Engineer: The target is an HTH cro/C1-type domain-containing protein from Capnocytophaga: MISRIYLTFAIRNETKKKQSSEIKIKAKRKMRVVKIKNEVLEKLKEDERAIAHLFLKTNVPITTLKRWITANDEKLTMYGVLLAISEITQTEITEIVEIEES

The starting binder is a nanobody, numbered sequentially along its chain: DVQLVESGGGLVNPGGSLRLSCAASGRTSSRLFMGWFRQAPGKEREFVVAILDDGYIIDAVSLEGRFTISRDNAKNTVYLQINSLRPEDTAVYYCASLYIDSSPGSKGRENYVYWGQGTLVTVSS

A model of the two together, with the target as the first chain:
Amino acid sequence: MISRIYLTFAIRNETKKKQSSEIKIKAKRKMRVVKIKNEVLEKLKEDERAIAHLFLKTNVPITTLKRWITANDEKLTMYGVLLAISEITQTEITEIVEIEES
Amino acid sequence: DVQLVESGGGLVNPGGSLRLSCAASGRTSSRLFMGWFRQAPGKEREFVVAILDDGYIIDAVSLEGRFTISRDNAKNTVYLQINSLRPEDTAVYYCASLYIDSSPGSKGRENYVYWGQGTLVTVSS
Repeated sequence: MISRIYLTFAIRNETKKKQSSEIKIKAKRKMRVVKIKNEVLEKLKEDERAIAHLFLKTNVPITTLKRWITANDEKLTMYGVLLAISEITQTEITEIVEIEES
Repeated sequence: DVQLVESGGGLVNPGGSLRLSCAASGRTSSRLFMGWFRQAPGKEREFVVAILDDGYIIDAVSLEGRFTISRDNAKNTVYLQINSLRPEDTAVYYCASLYIDSSPGSKGRENYVYWGQGTLVTVSS
């Protein structure tokens, strides 16, 4: 179970402690990483209104936002940032992101 | 080269209303938004509401529509109308604006955020 996938499972810590130790031994590991789809990143790069919207909703400095977008930084997938992107693009979060294996 | 001057803060009773003003001077071209943030004692600064150059308004959902922005382009000024004031609205209210520099000498589009000095709103408890 990958940490980002577990954002909604915080209350299940006790069960995960047991399973986590067994998983560590076996899988060091195939990691699944949530990333923003490239077509969404390109739209964000080219639209200053979208960047302004992100700044207003996330309070992340604009230079930082531009750096994250250029690199497809994993911080773009923090829930507050994803909600802002979803609002800007009028698109469900599941259509904004994709899963990559690292 | 951009100055933002807020005014209109003060002491108000719960349930009251207040109107803040923010006048911008200096460069007026390439301004993407003007808007409002606030910072209560001991808290991080938070977004309230902004109006974009095309008139689109973005607001913070948590504020339940009690905060309304309007714009007077002739005066280069935005206003924040605050209704149904509550003690938790006590904060320093900051005006902010964003400008884009795409001049031929720049390495690309650069963004500049300017902040006013703030105006204090106190809602008595």

Analyst: All structures and outcomes here are computed predictions, and none has been confirmed by experiment.

Engineer: The first round changes the binder's isoleucine 58 to tyrosine in CDR2 and valine 113 to asparagine in CDR3. Is that expected to increase affinity?

Analyst: No, a large decrease is expected. In the parent, Ile58 rests against the target's His53 and Lys57, and Val113 against its Phe55. The variant cannot be placed reliably, so its contacts are unknown. Extra bulk at 58 or a polar group beside the target's ring could be responsible. The starting design remains the parent.

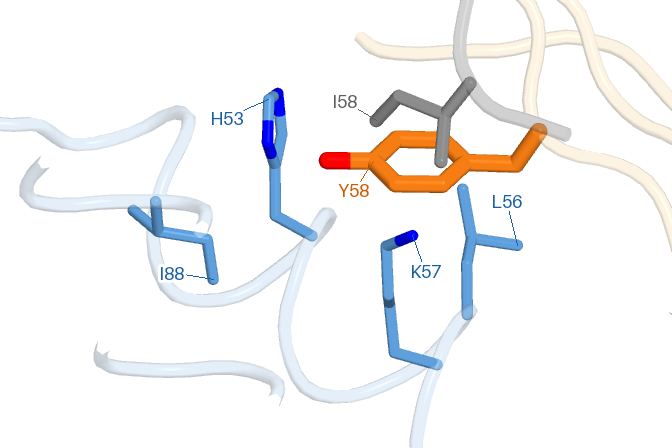
Isoleucine 58 to tyrosine, old side chain in gray and new in orange, with target His53, Leu56 and Lys57 in blue. Dashes in these pictures mark polar contacts in a single prediction; the description keeps to bonds found in a majority of the models.

Engineer: Would changing leucine 52 to phenylalanine, in CDR2, make binding weaker or stronger than the parent's?

Analyst: Stronger, the prediction says. Leu52 touches only the target's Arg49, whereas the ring also reaches its Ala52 and Leu56. Covering more of this nonpolar helix surface probably outweighs the contact lost between binder Leu32 and target Ala52. Phe52 is carried forward.

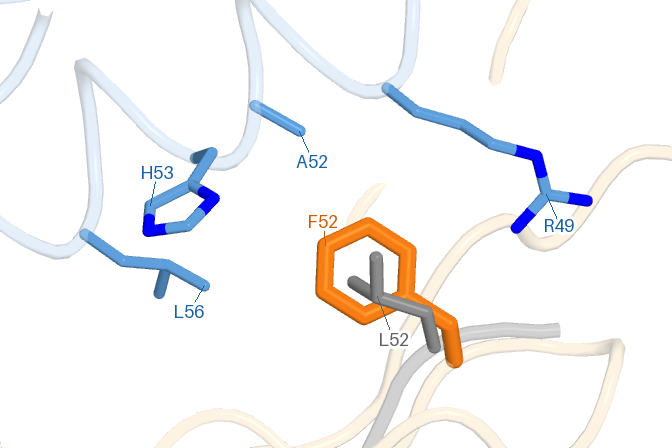
Leucine 52 to phenylalanine, with target Arg49, Ala52, His53 and Leu56.

Engineer: Weaker or stronger: the binder with aspartate 54 to asparagine and isoleucine 58 to leucine, both in CDR2?

Analyst: Neither; predicted binding is about the same. Asn54 lies against target Arg49 but lacks the charge for aspartate's salt bridge. Leu58 keeps target His53 and adds Leu56 and Lys57, while binder Asn111 gains a hydrogen bond to target Lys66. That salt bridge seems dispensable here. The parent stays.

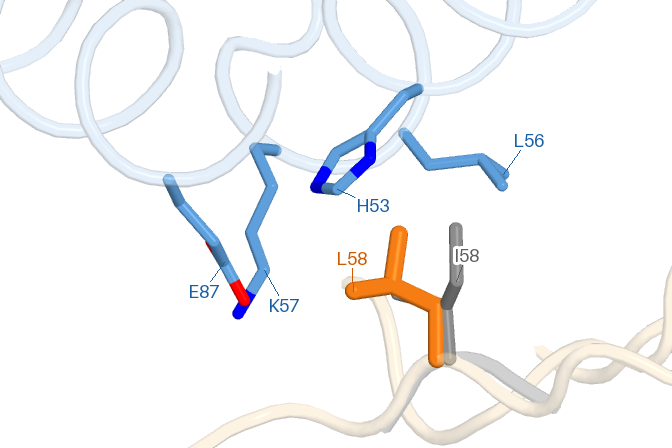
Isoleucine 58 to leucine, with target His53, Leu56 and Lys57.

Engineer: What does phenylalanine 33 to methionine, in CDR1, do to complex formation?

Analyst: Complex formation is predicted to be disfavoured. Phe33 spans the target's Ala52, Phe55 and Leu56, and methionine retains only Leu56. Binder Trp115 also loses touch with target Phe55. A broad ring apparently covers this hydrophobic patch better than a thin, flexible chain, so Phe33 stays.

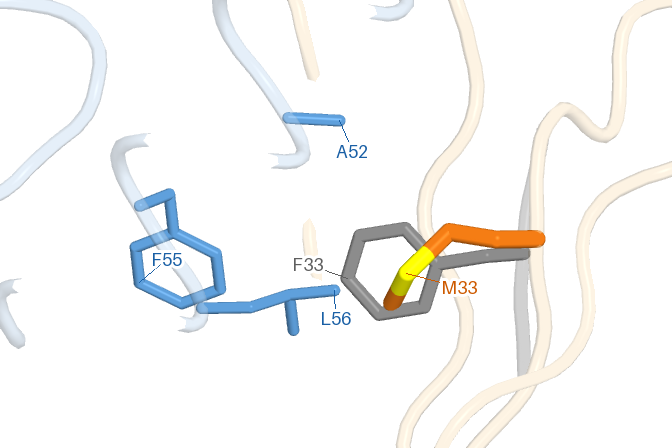
Phenylalanine 33 to methionine, with target Ala52, Phe55 and Leu56.

Engineer: How would isoleucine 58 to leucine alone change the interaction?

Analyst: It likely wouldn't change predicted binding. Leucine again extends the contact from target His53 to Leu56 and Lys57, but touching more residues brings no evident benefit. Either aliphatic side chain seems adequate, and the parent keeps isoleucine.

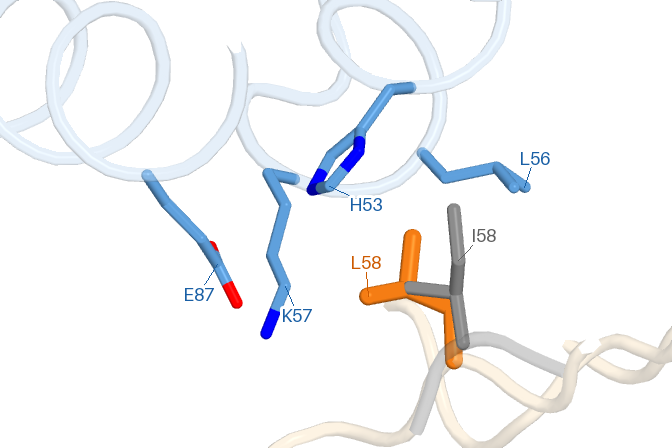
Isoleucine 58 to leucine, with target His53, Leu56, Lys57 and Glu87.

Engineer: Does binding improve on the parent with leucine 32 to isoleucine in CDR1, plus serine 103 to aspartate and valine 113 to leucine in CDR3?

Analyst: Yes, predicted binding improves. Position 32 still meets target Arg49, 113 still meets target Phe55, and 103 has no lasting contact before or after. Binder Ile58 picks up target Lys57, while binder Ala50 and Trp115 lose target Leu56 and Phe55, respectively. The longer leucine may fit the ring better, but the contacts don't settle the cause. All three changes enter the parent.

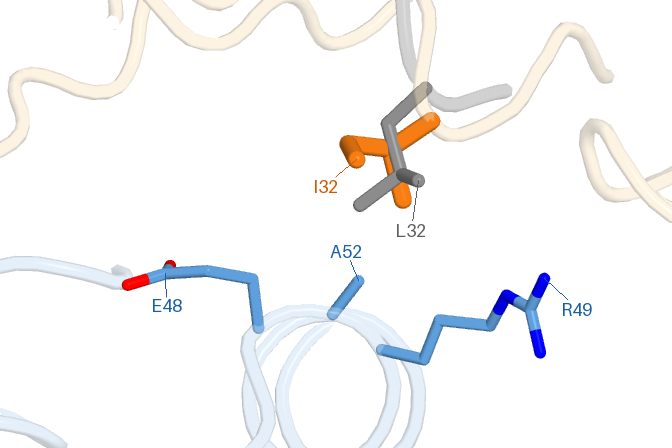
Leucine 32 to isoleucine, with target Glu48, Arg49 and Ala52.

Engineer: Are isoleucine 32 to tryptophan, phenylalanine 33 to leucine and, in CDR3, leucine 98 to arginine expected to increase affinity?

Analyst: No, a large decrease is expected. Trp32 loses target Arg49, and Leu33 only grazes target Ala52 and Leu56, without reaching Phe55. Leu98 sits against target Ala52 and Ile62; arginine keeps just Ile62 and brings a positive charge near target Lys66. The binder shifts, and its Asp53 loses a salt bridge to target Arg49. Repulsion and poorer hydrophobic fit may both contribute, and none of the changes is kept.

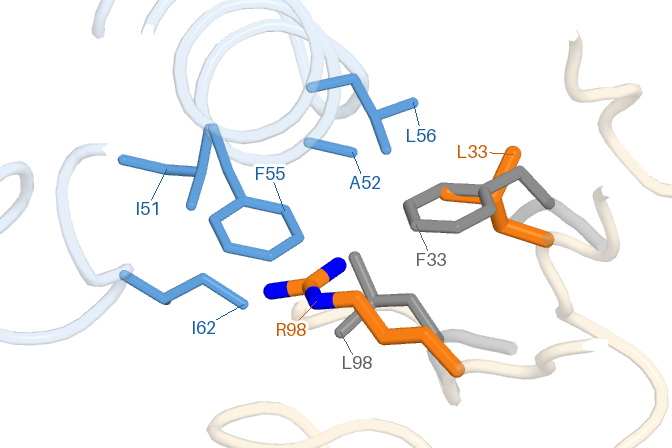
Leucine 98 to arginine and phenylalanine 33 to leucine, with target Ala52, Phe55, Leu56 and Ile62.

Engineer: Would alanine 50 to glycine, in CDR2, with leucine 98 to phenylalanine bind weaker or stronger?

Analyst: Much weaker, by prediction. Glycine gives up alanine's light touch on target Leu56. Phe98 keeps leucine's partners, target Ala52 and Ile62, but binder Phe33 loses target Ala52 and Phe55. The new ring may crowd Phe33, or glycine may loosen CDR2. New contacts from binder Tyr56 and Ile58 don't make up for it, and the parent stands.

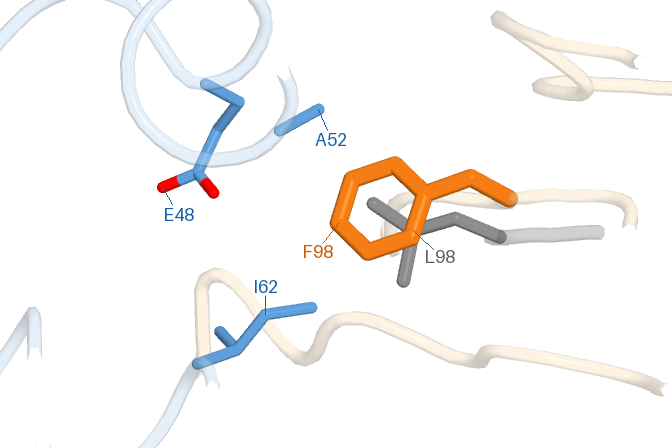
Leucine 98 to phenylalanine, with target Glu48, Ala52 and Ile62.

Engineer: Weaker or stronger: tyrosine 56 to leucine with isoleucine 58 to phenylalanine, both in CDR2?

Analyst: Weaker, as modelled. Either residue at 56 only brushes target His53. Phe58 keeps target His53 and Lys57 and adds Leu56, but binder Asp59 loses its backbone hydrogen bond to Lys57. Accommodating the ring may displace the neighbouring backbone. Both changes are dropped.

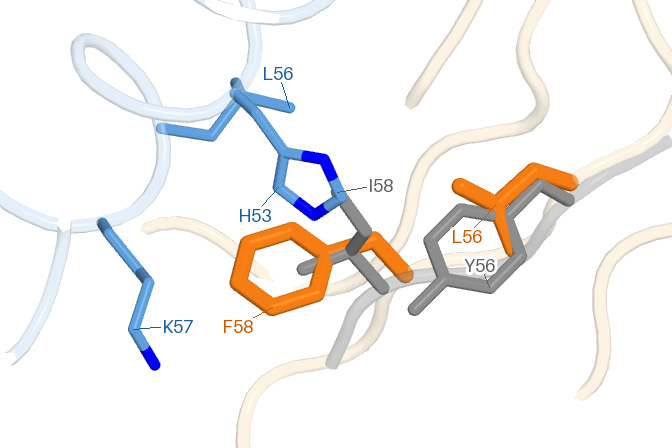
Isoleucine 58 to phenylalanine and tyrosine 56 to leucine, with target His53, Leu56 and Lys57.

Engineer: Predict the effect on complex formation of phenylalanine 33 to methionine, aspartate 53 to threonine and aspartate 54 to glutamate.

Analyst: It is predicted to be strongly disfavoured. Met33 again holds target Leu56 but loses Ala52 and Phe55. In CDR2, Glu54 preserves its salt bridge to target Arg49, while Thr53 forfeits the one aspartate makes. The drop exceeds that for methionine alone, suggesting the CDR2 changes add a cost, though that round has a different parent. Nothing carries forward.

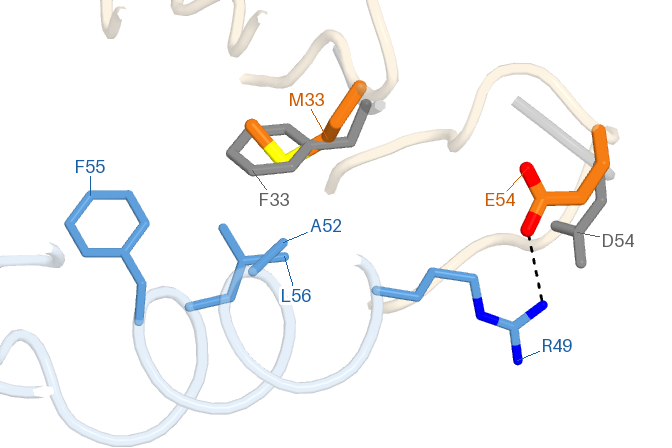
Phenylalanine 33 to methionine and aspartate 54 to glutamate, with target Arg49, Ala52, Phe55 and Leu56.

Engineer: How would leucine 98 to histidine and arginine 109 to glycine, both in CDR3, change the interaction?

Analyst: They are predicted to weaken it. His98 still meets target Ala52 and Ile62, but its polar ring probably suits them less well than leucine. Gly109 makes a backbone hydrogen bond to target Lys66, yet has no side chain to replace arginine's against target Glu48. Either change could be costly, and neither is kept.

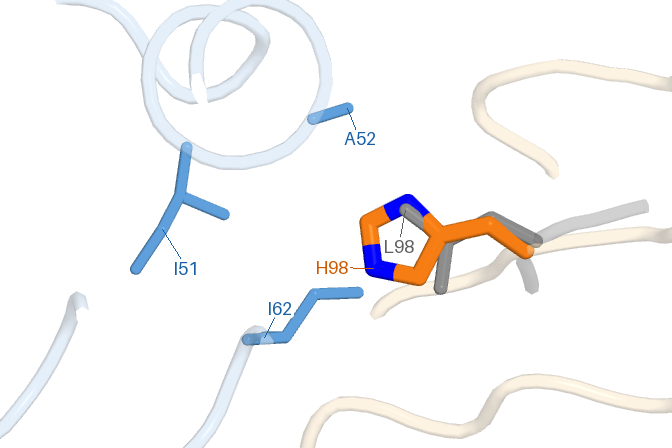
Leucine 98 to histidine, with target Ile51, Ala52 and Ile62.

Engineer: Does binding improve with phenylalanine 33 to tyrosine, aspartate 59 to glycine in CDR2 and asparagine 111 to aspartate in CDR3?

Analyst: No, predicted binding declines. Tyr33 keeps target Ala52 and Leu56 but loses Phe55. Gly59 retains the backbone hydrogen bond to target Lys57, which needs no side chain. Asp111 stays against target Ile62 and trades hydrogen bonds with the target's Glu48 and Lys66 for a salt bridge to Lys66. The lost ring contact or a negative charge near Glu48 might explain the decline. The parent is unchanged.

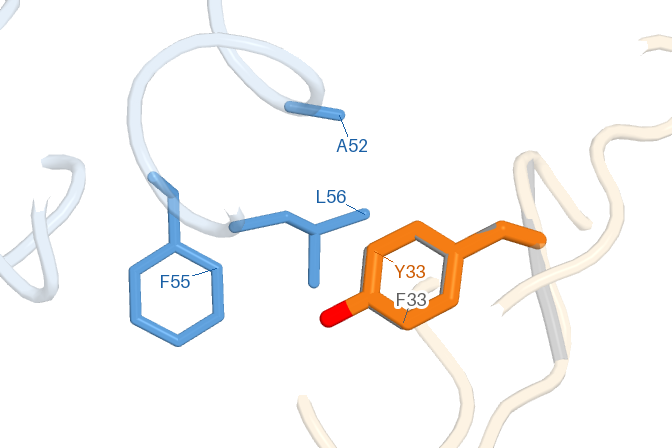
Phenylalanine 33 to tyrosine, the old binder laid onto the new pose, with target Ala52, Phe55 and Leu56.

Engineer: Are isoleucine 32 to leucine and leucine 113 to valine expected to increase affinity?

Analyst: No, a decrease is expected. Leu32 keeps target Arg49 and adds Glu48, Val113 still touches target Phe55, and binder Ile58 loses target Lys57. This round restores two starting residues while leaving Asp103, so Ile32, Leu113 or both probably contribute to the earlier gain. The parent keeps both.

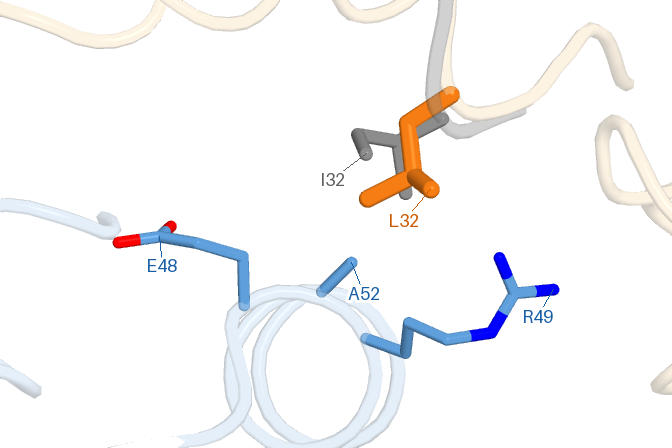
Isoleucine 32 to leucine, with target Glu48, Arg49 and Ala52.

Engineer: Would phenylalanine 52 to proline, aspartate 54 to arginine and leucine 113 to isoleucine bind weaker or stronger?

Analyst: Far weaker, the prediction says. In the parent, Phe52 covers target Arg49, Ala52, His53 and Leu56, Asp54 pairs with that arginine, and Leu113 meets target Phe55. The variant has no dependable arrangement to compare. Proline removes the aromatic ring and constrains the backbone, and Arg54 could repel target Arg49, but these are inferences from chemistry alone. The parent stays.

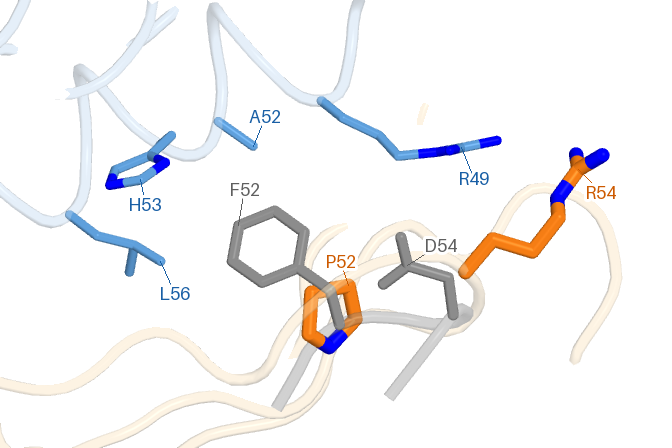
Phenylalanine 52 to proline and aspartate 54 to arginine, with target Arg49, Ala52, His53 and Leu56.

Engineer: Weaker or stronger: isoleucine 100 to valine with asparagine 111 to tyrosine, both in CDR3?

Analyst: Stronger, as modelled. Valine only skims target Glu48, which isoleucine leans against. Asn111 hydrogen bonds to target Glu48 and Lys66; tyrosine instead bonds to the Glu48 backbone and lies against Lys66, keeping the contact with target Ile62. Binder Arg109 gains a backbone hydrogen bond to the same lysine, although Ile32 loses its contact and Asp53 its salt bridge with target Arg49. A ring offering both surface and a hydroxyl plausibly helps, but neither change is tested alone. Both are kept.

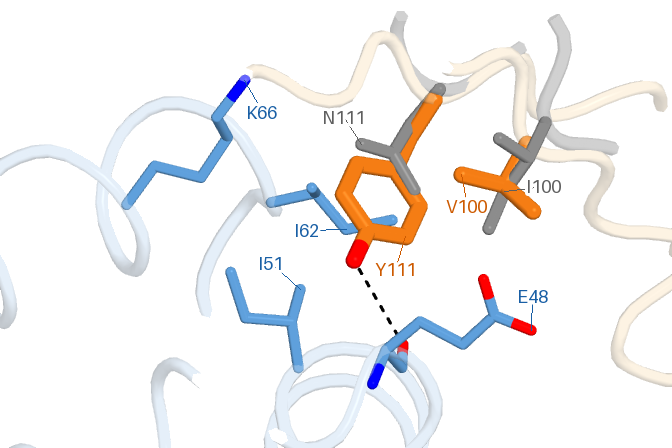
Asparagine 111 to tyrosine and isoleucine 100 to valine, with target Glu48, Ile51, Ile62 and Lys66.

Engineer: What do phenylalanine 33 to leucine and leucine 98 to phenylalanine do to complex formation?

Analyst: It is predicted to be disfavoured. Leu33 keeps only target Leu56, while Phe98 adds target Phe55 to Ala52 and Ile62. Binder Asp53 regains its salt bridge, but Arg109 loses one with target Glu48, and Phe52 loses target Ala52 and Leu56. A ring at 98 apparently cannot stand in for the ring at 33, so the parent remains.

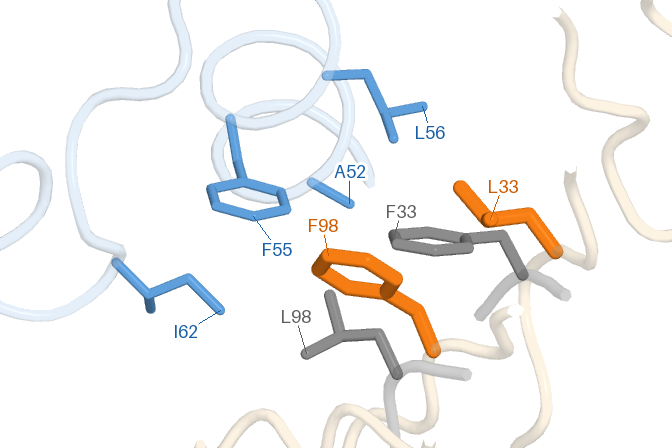
Leucine 98 to phenylalanine and phenylalanine 33 to leucine, with target Ala52, Phe55, Leu56 and Ile62.

Engineer: Which design is best overall?

Analyst: The one carrying Ile32, Phe52, Val100, Asp103, Tyr111 and Leu113. Its interface is confidently modelled, and it is predicted to bind far better than the start: DVQLVESGGGLVNPGGSLRLSCAASGRTSSRIFMGWFRQAPGKEREFVVAIFDDGYIIDAVSLEGRFTISRDNAKNTVYLQINSLRPEDTAVYYCASLYVDSDPGSKGREYYLYWGQGTLVTVSS

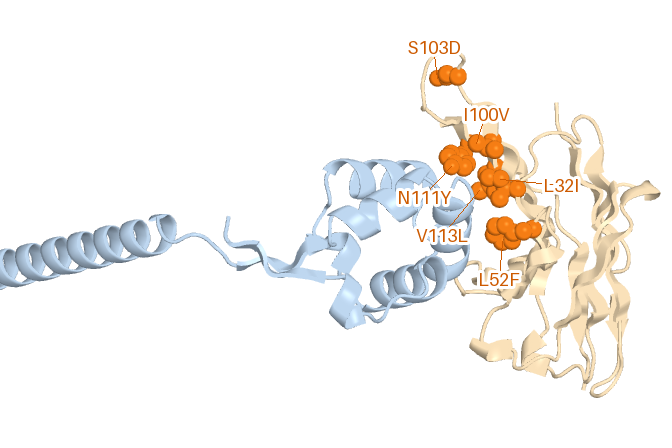
The final complex, with the target pale blue, the binder pale orange and side chains that differ from the start as orange spheres.

Engineer: What does this target want from a binder?

Analyst: The predictions favour hydrophobic cover over the target's helical Ala52, Phe55 and Leu56. The binder supplies phenylalanines at 33 and 52, backed by framework Phe37 and Phe47, with alanine at 50 and leucines at 98 and 113. Isoleucine or leucine serves at 58.

Around that core, the favoured design pairs Asp54 with target Arg49, though asparagine appears tolerated, and bonds the backbone at 59 to target Lys57. Arg109 pairs with target Glu48, and Tyr111 bonds to that residue's backbone while resting on target Ile62 and Lys66.

The clearest thing to avoid is replacing Phe33. On evidence from combined changes only, the predictions also disfavour rings at 58, aromatic or charged residues at 98, proline at 52, arginine at 54 and asparagine at 113.